# Substitutions in a minibinder against a bacterial HAD family hydrolase

The target is a bacterial HAD family hydrolase, possibly just one domain of it.

Target sequence: MSVIQLDIDETLVQAIGVRAIKAFIERQLSLLRVQYLGEKMTQAMQQAGFDHDKEVEEARQEAWQEYKAKYLPQL

Starting binder sequence: SLKRRRRMYAEILSLMDDDDAKEIIELAASAVKSLEKITGIEYSEEEIEELIVEVMDLMLDAAQGNDEEGAEIIASLLTQ

The two are predicted to dock like this:
């Protein structure tokens, strides 16, 4: 875990409030994490050679059920 | 189709580093859990899996520059 300290303009803190500033920062950090992980997924998709929009036959239900048991058991 | 996307994500996750794949699954599951709290709906197991796929769709679209609003929706769900 890392700690980052920020100097925030006192006038802004008084106008908006510490809770609002904290919520804004936390949301921006979550957005950054979403984008970072999405980039990792994009790289893996390119390595696998997937065409995201390409149509494929739909008869693979059995493989999906086995995958769910391996990767999504907590749901 | 949803079936094709499920297979694609299964393969993508299997090709990724295990820690990264785990983070993606946990992030998507957390977003869905927040959605359950907001809506008050208890989703079935099948519905949860569909929602996880939809979250991963939004993550890919955002990373490709196609849907920046999707990433903000996920971030909002994660900070509930």
């Amino acid at each position: 875990m890392s700690v980052i300290q920020l100097d925030i303009d006192e006038t802004l803190v008084q106008a908006i409030g510490v809770r609002a500033i904290k919520a804004f920062i936390e949301r921006q950090l979550s957005l950054l994490r979403v984008q970072y992980l999405g980039e990792k997924m994009t790289q893996a998709m390119q390595q696998a050679g997937f065409d995201h929009d390409k149509e494929v036959e739909e008869a693979r239900q059995e493989a999906w059920q086995e995958y769910k048991a391996k990767y999504l058991p907590q749901l | 189709s949803l079936k094709r996307r499920r297979r694609m994500y299964a393969e993508i996750l299997s090709l990724m580093d295990d820690d990264d794949a785990k983070e993606i699954i946990e992030l998507a599951a957390s977003a869905v859990k927040s959605l359950e709290k907001i809506t008050g709906i208890e989703y079935s197991e099948e519905e949860i899996e569909e929602l996880i796929v939809e979250v991963m769709d939004l993550m890919l679209d955002a990373a490709q520059g196609n849907d920046e609003e999707g990433a903000e929706i996920i971030a909002s769900l994660l900070t509930q």

All structures and changes in binding here are a computational model's predictions, not measurements.

## Across the binder's helices

What happens with histidine in place of the binder's Arg4, glycine for Ala10, arginine for Leu15 and leucine for Ala63? In that order, the old residues touch target Glu55 and Val56, Tyr67, Ala48, and Gly38. The variant ranks lower than the starting design and has no reliable pose. Glycine may weaken the helix, or leucine crowd Gly38, but the effects cannot be separated.

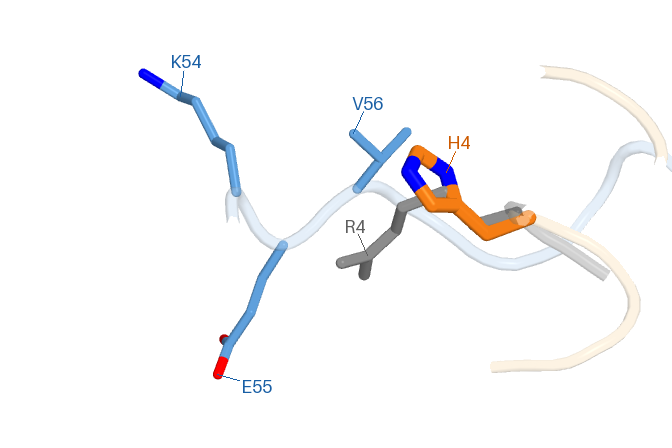
Histidine in place of Arg4, overlaid on the earlier pose near target Lys54, Glu55 and Val56, with the old side chain gray, the new one orange and target residues blue. The close-ups each come from a single predicted structure, whose polar contacts are dashed; a bond that most other predictions lack is treated as absent in the text.

How about arginine in place of Met8, which rests on target Phe50, and tyrosine for Ile24, which meets target Leu37 and Met41? The modelled interface deteriorates, and the binder's placement becomes uncertain. Added charge and bulk may suit these greasy surfaces poorly.

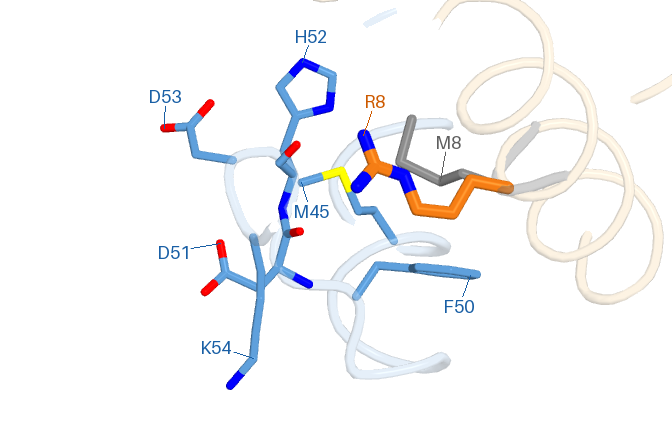
Arginine in place of Met8, overlaid on the earlier pose near target Met45 and Phe50.

What does lysine in place of both Arg6 and Leu60 do, alongside alanine for Tyr9 and histidine for Ala71? On the target, Arg6 touches Trp64, Tyr9 touches Met41, Leu60 covers Met41, Thr42 and Met45, and Ala71 grazes Leu31 and Val34. This variant falls far behind in the prediction, with no dependable pose. Losing a ring and adding a charge beside Met41 are plausible causes.

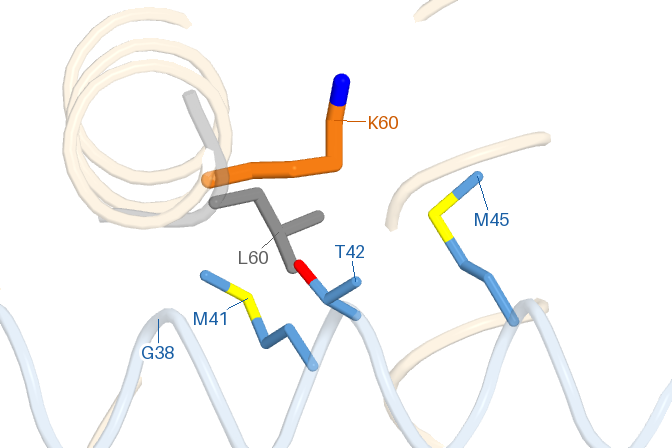
Lysine in place of Leu60, with target Gly38, Met41, Thr42 and Met45.

What follows from methionine in place of Arg6, valine for Leu13, glutamine for Glu46 and phenylalanine for Leu78? Arg6 lies on target Trp64, Leu78 brushes target Ser30 and Val34, and the others have no regular partner. The result is far inferior by the score. No trustworthy pose remains to show why.

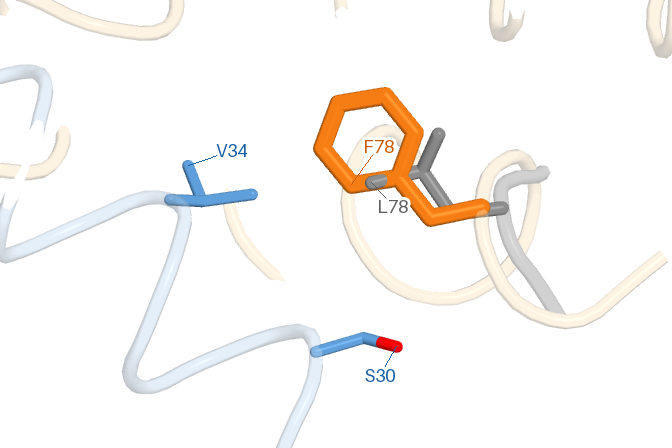
Phenylalanine in place of Leu78, overlaid on the earlier pose near target Ser30 and Val34.

## The edges of the interface

What comes of lysine in place of Arg7, methionine for Glu45, aspartate for Glu49 and glutamine for Glu72? Arg7 grazes target Glu57, Glu45 has no partner, Glu49 forms a salt bridge with target Lys68, and Glu72 touches target Leu31. The variant ranks about level and is set aside. The pose shifts, the salt bridge disappears and Gln72 hydrogen-bonds to target Arg27, so loss and gain may cancel.

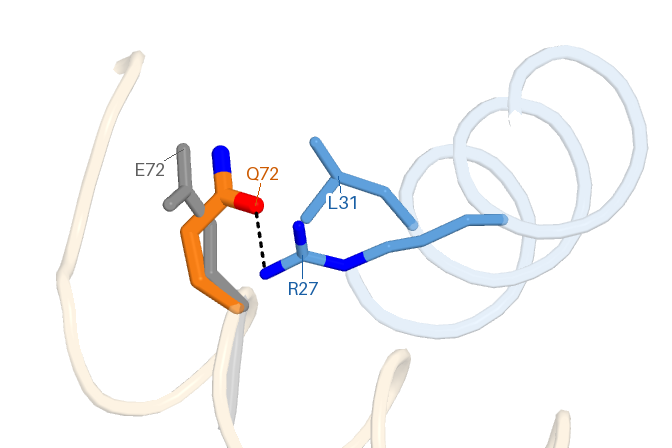
Glutamine in place of Glu72 near target Arg27 and Leu31, with the old binder overlaid on the new pose.

How does the binder fare with asparagine in place of Leu15, tyrosine for Met16, tryptophan for Glu45 and methionine for Ile48? Leu15 touches target Ala48, Met16 sits against target Lys40, Met41 and Ala44, Glu45 is free of the target, and Ile48 meets target Leu75. It comes out behind in the prediction, without a settled pose. A rigid ring may fit less well than flexible Met16, though that substitution is not isolated.

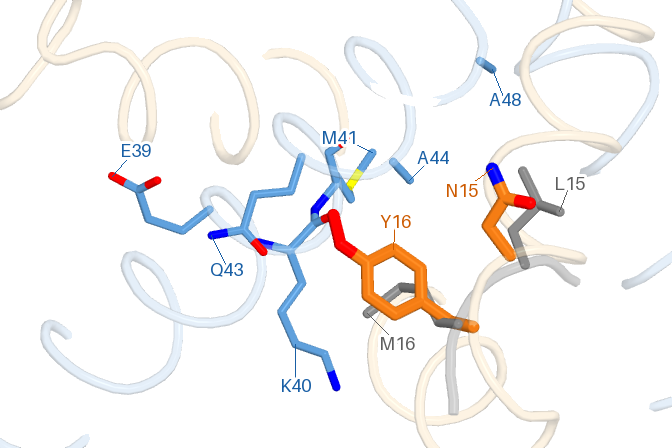
Tyrosine in place of Met16 and asparagine for Leu15, with target Lys40, Met41, Ala44 and Ala48.

And with lysine in place of Arg4, arginine for Leu15, tyrosine for Ile52 and phenylalanine for Gln64? The first three touch target Glu55 and Val56, Ala48, and Leu75 respectively, while Gln64 skims target Thr42 and Met45. The variant ranks lower, and its pose is too uncertain to explain the loss. The starting design remains the best so far.

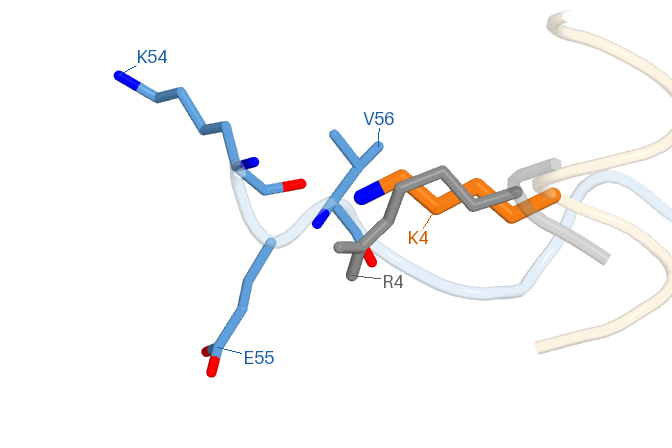
Lysine in place of Arg4, overlaid on the earlier pose near target Lys54, Glu55 and Val56.

## The binder's amino end

What does leucine in place of Arg5 do, where the arginine has no consistent target contact? The modelled interface improves, making this the best design so far. Leu5 settles against target Glu55, Val56 and Ala59, probably shielding a nonpolar patch that arginine left unused. Binder Arg4 also reaches target Ala59, and binder Asp57 hydrogen-bonds to target His52, although Tyr9 loses touch with target Met41.

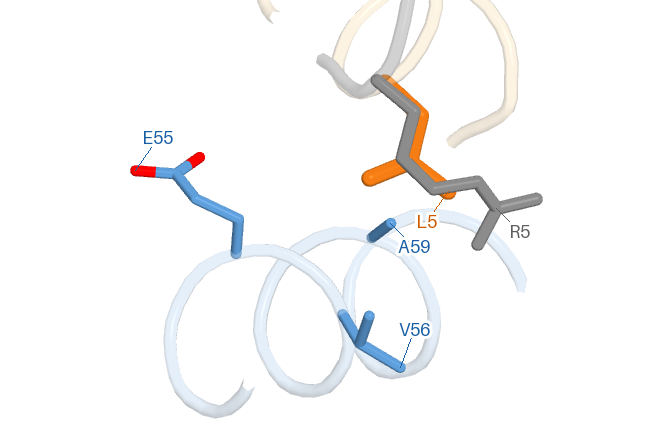
Leucine in place of Arg5 near target Glu55, Val56 and Ala59, with the old binder overlaid on the new pose.

What about valine in place of Ser1, which only brushes target Ala59, Ala63 and Glu66? The variant is inferior by the score to the Leu5 design. Val1 does rest against target Ala59 and Arg60, so the contacts leave the drop unexplained.

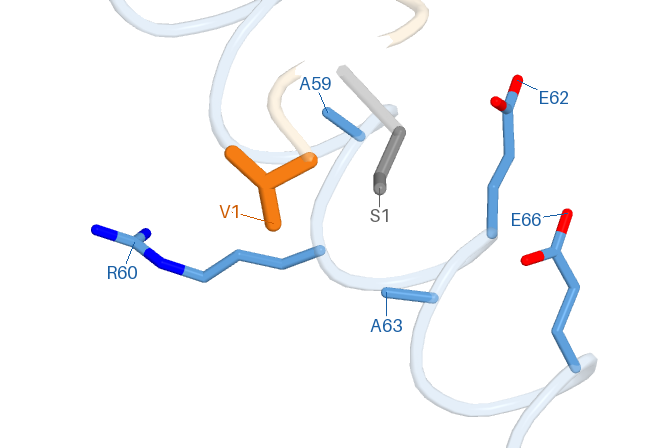
Valine in place of Ser1, with target Ala59, Arg60, Ala63 and Glu66.

What is the effect of glycine in place of both Arg4 and Ala71, lysine for Glu72 and phenylalanine for Leu78? Arg4 now forms salt bridges with target Glu55, Glu58 and Glu62, and Glu72 with target Arg27, while Ala71 and Leu78 graze the target around Val34. The modelled interface deteriorates sharply. Phe78 packs against Val34, but those salt bridges vanish, the pose moves and binder Leu5 leaves target Glu55 and Val56. Lost charge pairing and glycine's poor helix propensity may both contribute.

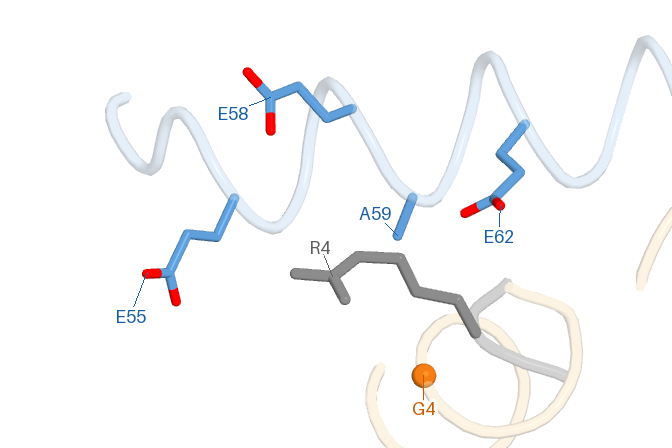
Glycine in place of Arg4, with target Glu55, Glu58, Ala59 and Glu62.

## Around the target's Met41 and Met45

How do valine in place of Leu60 and leucine for Gln64 work together? Leu60 lies on target Met41, Met45 and His52, and Gln64 hydrogen-bonds to His52. The pair comes out ahead in the prediction and becomes the best design so far. Val60 keeps the old partners and adds target Thr42, while Leu64 rests on Thr42 and His52. Binder Met8 reaches Met45, and Tyr9 reaches both methionines. The smaller valine may let the helices nestle closer, though neither substitution is tested alone.

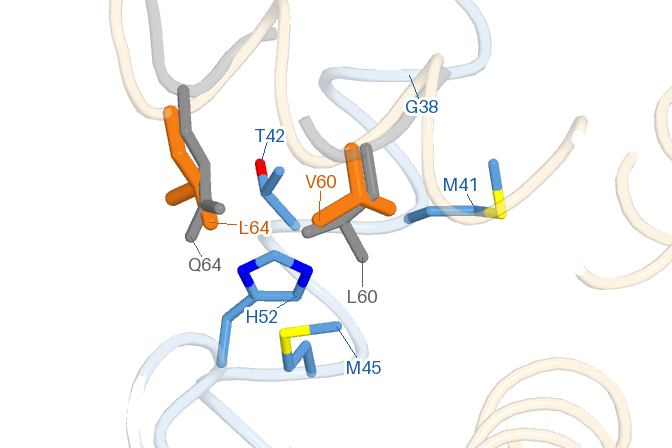
Valine in place of Leu60 and leucine for Gln64, with target Met41, Thr42, Met45 and His52.

What happens with leucine in place of Tyr9, whose ring now meets target Met41 and Met45? The variant ranks lower. Leu9 only skims Met41, and binder Val60 loses target Thr42. Aromatic rings pair well with methionine, and leucine seems too short to span this patch.

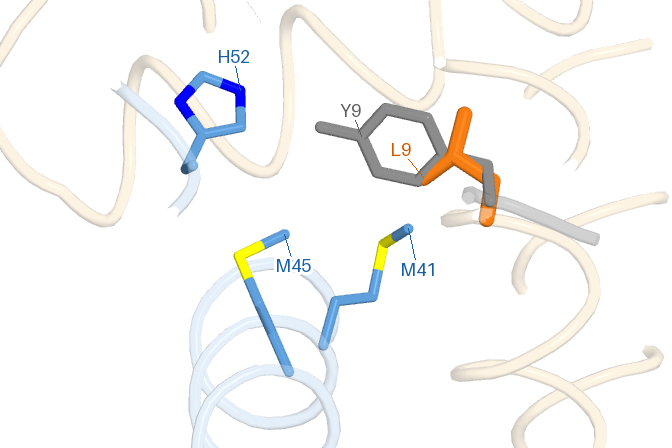
Leucine in place of Tyr9, with target Met41, Met45 and His52.

How about tyrosine in place of Ile24, against target Leu37 and Met41, with histidine for Ala75, against target Ser30 and Leu31? This lands far behind in the prediction, and no convincing pose emerges. Both sites may lack room for a ring. The earlier Tyr24 variant also ranked lower, but it too carried another substitution.

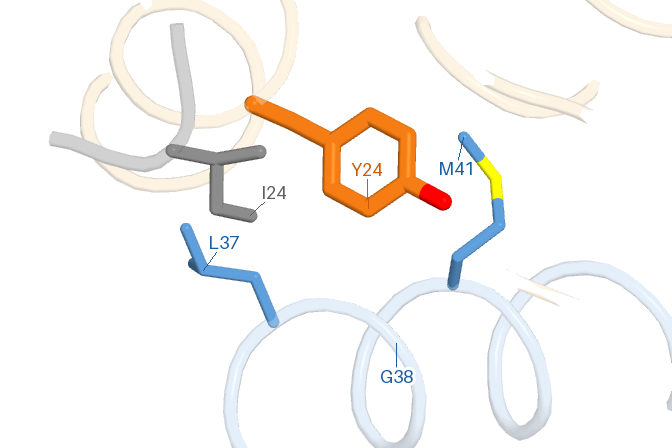
Tyrosine in place of Ile24, with target Leu37, Gly38 and Met41.

## The third helix and its adjoining loop

What does tyrosine in place of Ala62 do, at a site with no lasting target contact? The modelled interface is essentially unchanged, and the variant is not kept. Tyr62 reaches target Leu31 and Gln35, but binder Leu27, Met59 and Ala75 lose target Val34, Gly38 and Ser30 respectively, perhaps offsetting the gain.

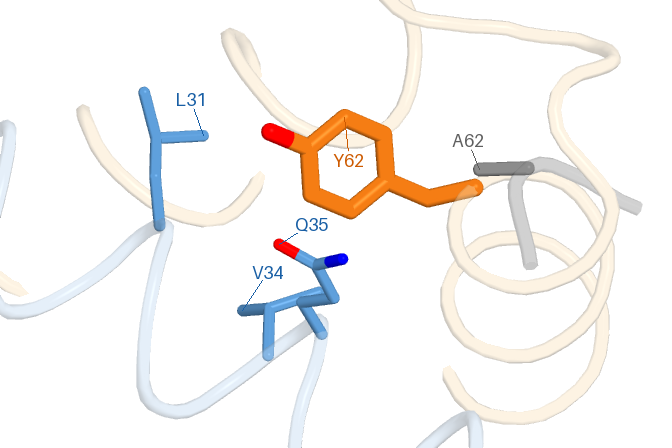
Tyrosine in place of Ala62, with target Leu31, Val34 and Gln35.

What if that tyrosine comes with lysine in place of both Leu15 and Asn66, and glutamine for Leu64? Leu15 touches target Ala48, Leu64 touches target Thr42 and His52, and neither Ala62 nor Asn66 has a steady partner. The combination is superior by the score and is carried forward. Tyr62 covers target Leu31, Val34 and Gln35, and Lys66 forms a salt bridge with target Asp53, while Lys15 and Gln64 make only glancing contact. Since tyrosine alone was neutral, the new charge pair is a plausible contributor, though not an isolated one.

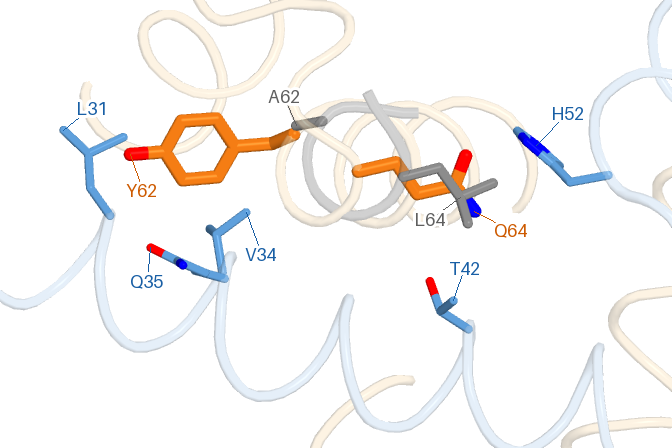
Glutamine in place of Leu64 and tyrosine for Ala62, with target Leu31, Val34, Gln35, Thr42 and His52.

## The nonpolar face

What changes with methionine in place of Leu5, which rests on target Glu55, Val56 and Ala59? The variant ties with the best design so far, and leucine stays. Met5 touches the same residues, suggesting that either nonpolar side chain can cover this patch.

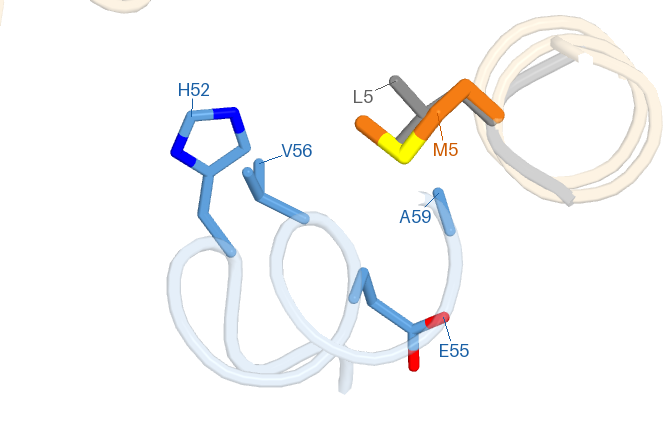
Methionine in place of Leu5, with target Glu55, Val56 and Ala59.

How does leucine in place of Tyr9 fare in this newer design, where the ring still meets target Met41 and Met45? It ranks far lower. Leu9 hardly reaches Met45, binder Leu5 loses target Glu55 and Val56, and Arg4 loses target Ala59. The ring seems to help seat the whole first helix.

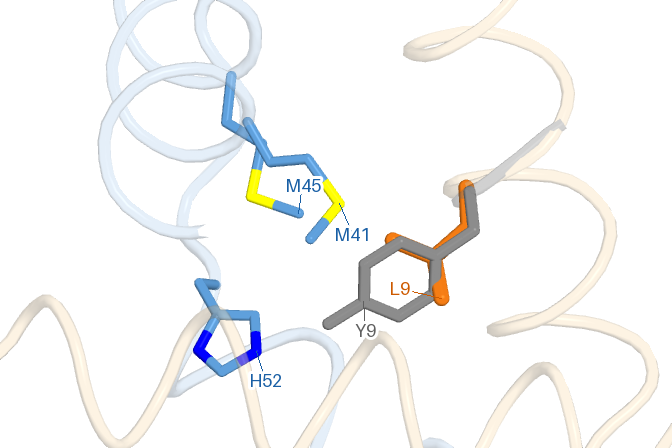
Leucine in place of Tyr9 in the newer design, with target Met41, Met45 and His52.

What about glycine in place of Tyr62, which lies over target Leu31, Val34 and Gln35? The modelled interface deteriorates. Gly62 has no stable contact, although binder Leu27 and Ile74 move onto Val34. Because alanine and tyrosine ranked alike earlier, a loosened helix may matter as much as the missing ring.

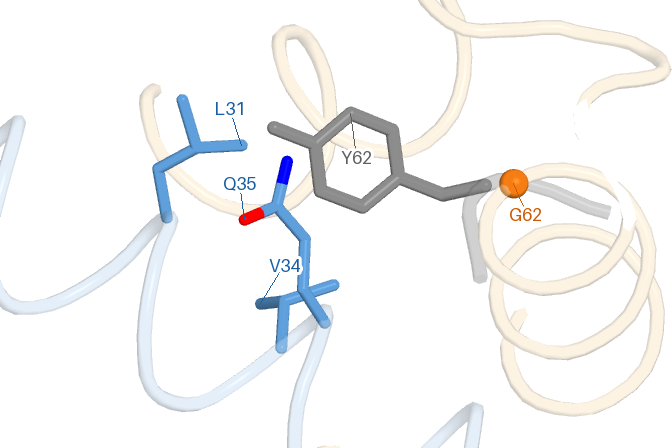
Glycine in place of Tyr62, with target Leu31, Val34 and Gln35.

What results from lysine in place of Ile12, asparagine for Lys15, glutamate for Lys66 and aspartate for Glu72? Ile12 nestles among target Met41, Ala44, Met45 and Phe50, and Lys66 pairs with target Asp53. Lys15 grazes target Ala48, and Glu72 grazes target Arg27 and Leu31. The variant is far inferior by the score, with no reliable pose. Burying a lysine and setting an acid opposite Asp53 are both likely liabilities.

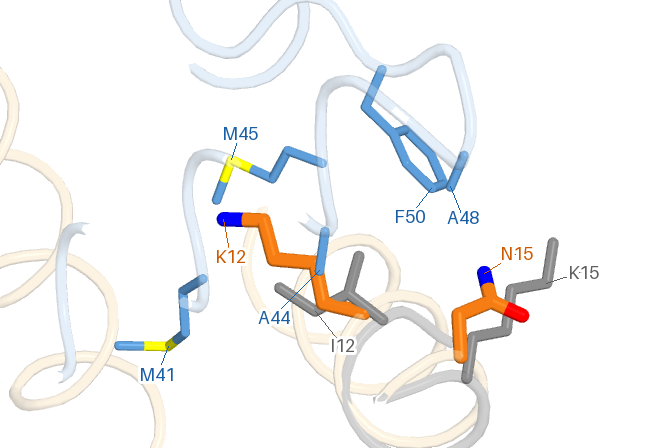
Lysine in place of Ile12 and asparagine for Lys15, overlaid on the earlier pose near target Met41, Ala44, Met45, Ala48 and Phe50.

## What this target wants from a binder

The best design overall carries Leu5, Lys15, Val60, Tyr62 and Lys66, with Gln64 restored. It ranks far higher than the start, and its interface is predicted with confidence.

Final binder sequence: SLKRLRRMYAEILSKMDDDDAKEIIELAASAVKSLEKITGIEYSEEEIEELIVEVMDLMVDYAQGKDEEGAEIIASLLTQ

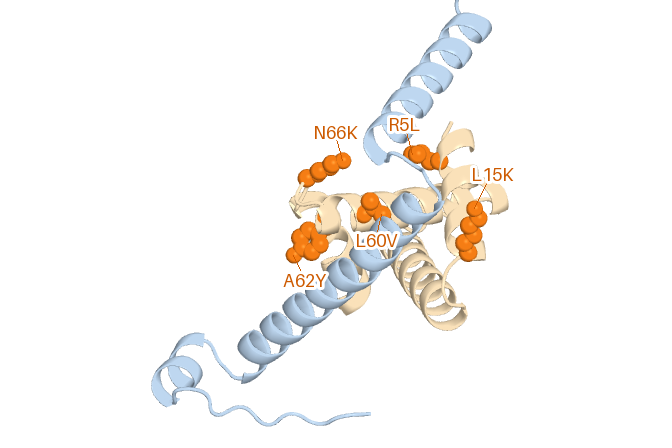
The final complex, with the target pale blue, the binder pale orange and side chains that differ from the start as orange spheres.

The predictions favor a nonpolar core over target Leu37, Met41, Met45 and Phe50, supplied by binder Met8, Tyr9, Ile12, Met16, Ile24, Met59 and Val60. Single substitutions give the clearest lessons: tyrosine is preferred to leucine at binder position 9, leucine or methionine to arginine at 5, and tyrosine to glycine at 62.

Around that core, the favored design pairs opposite charges: binder Arg4 with target Glu55, Glu58 and Glu62, binder Lys66 with target Asp53, and binder Asp20 and Glu23 with target Lys40 and Arg33.

The predictions disfavor glycine within the helices and valine at the binder's first position. They also argue against charges at binder positions 8, 12 and 60 and rings at 24 and 75, though those appear only in combination with other substitutions.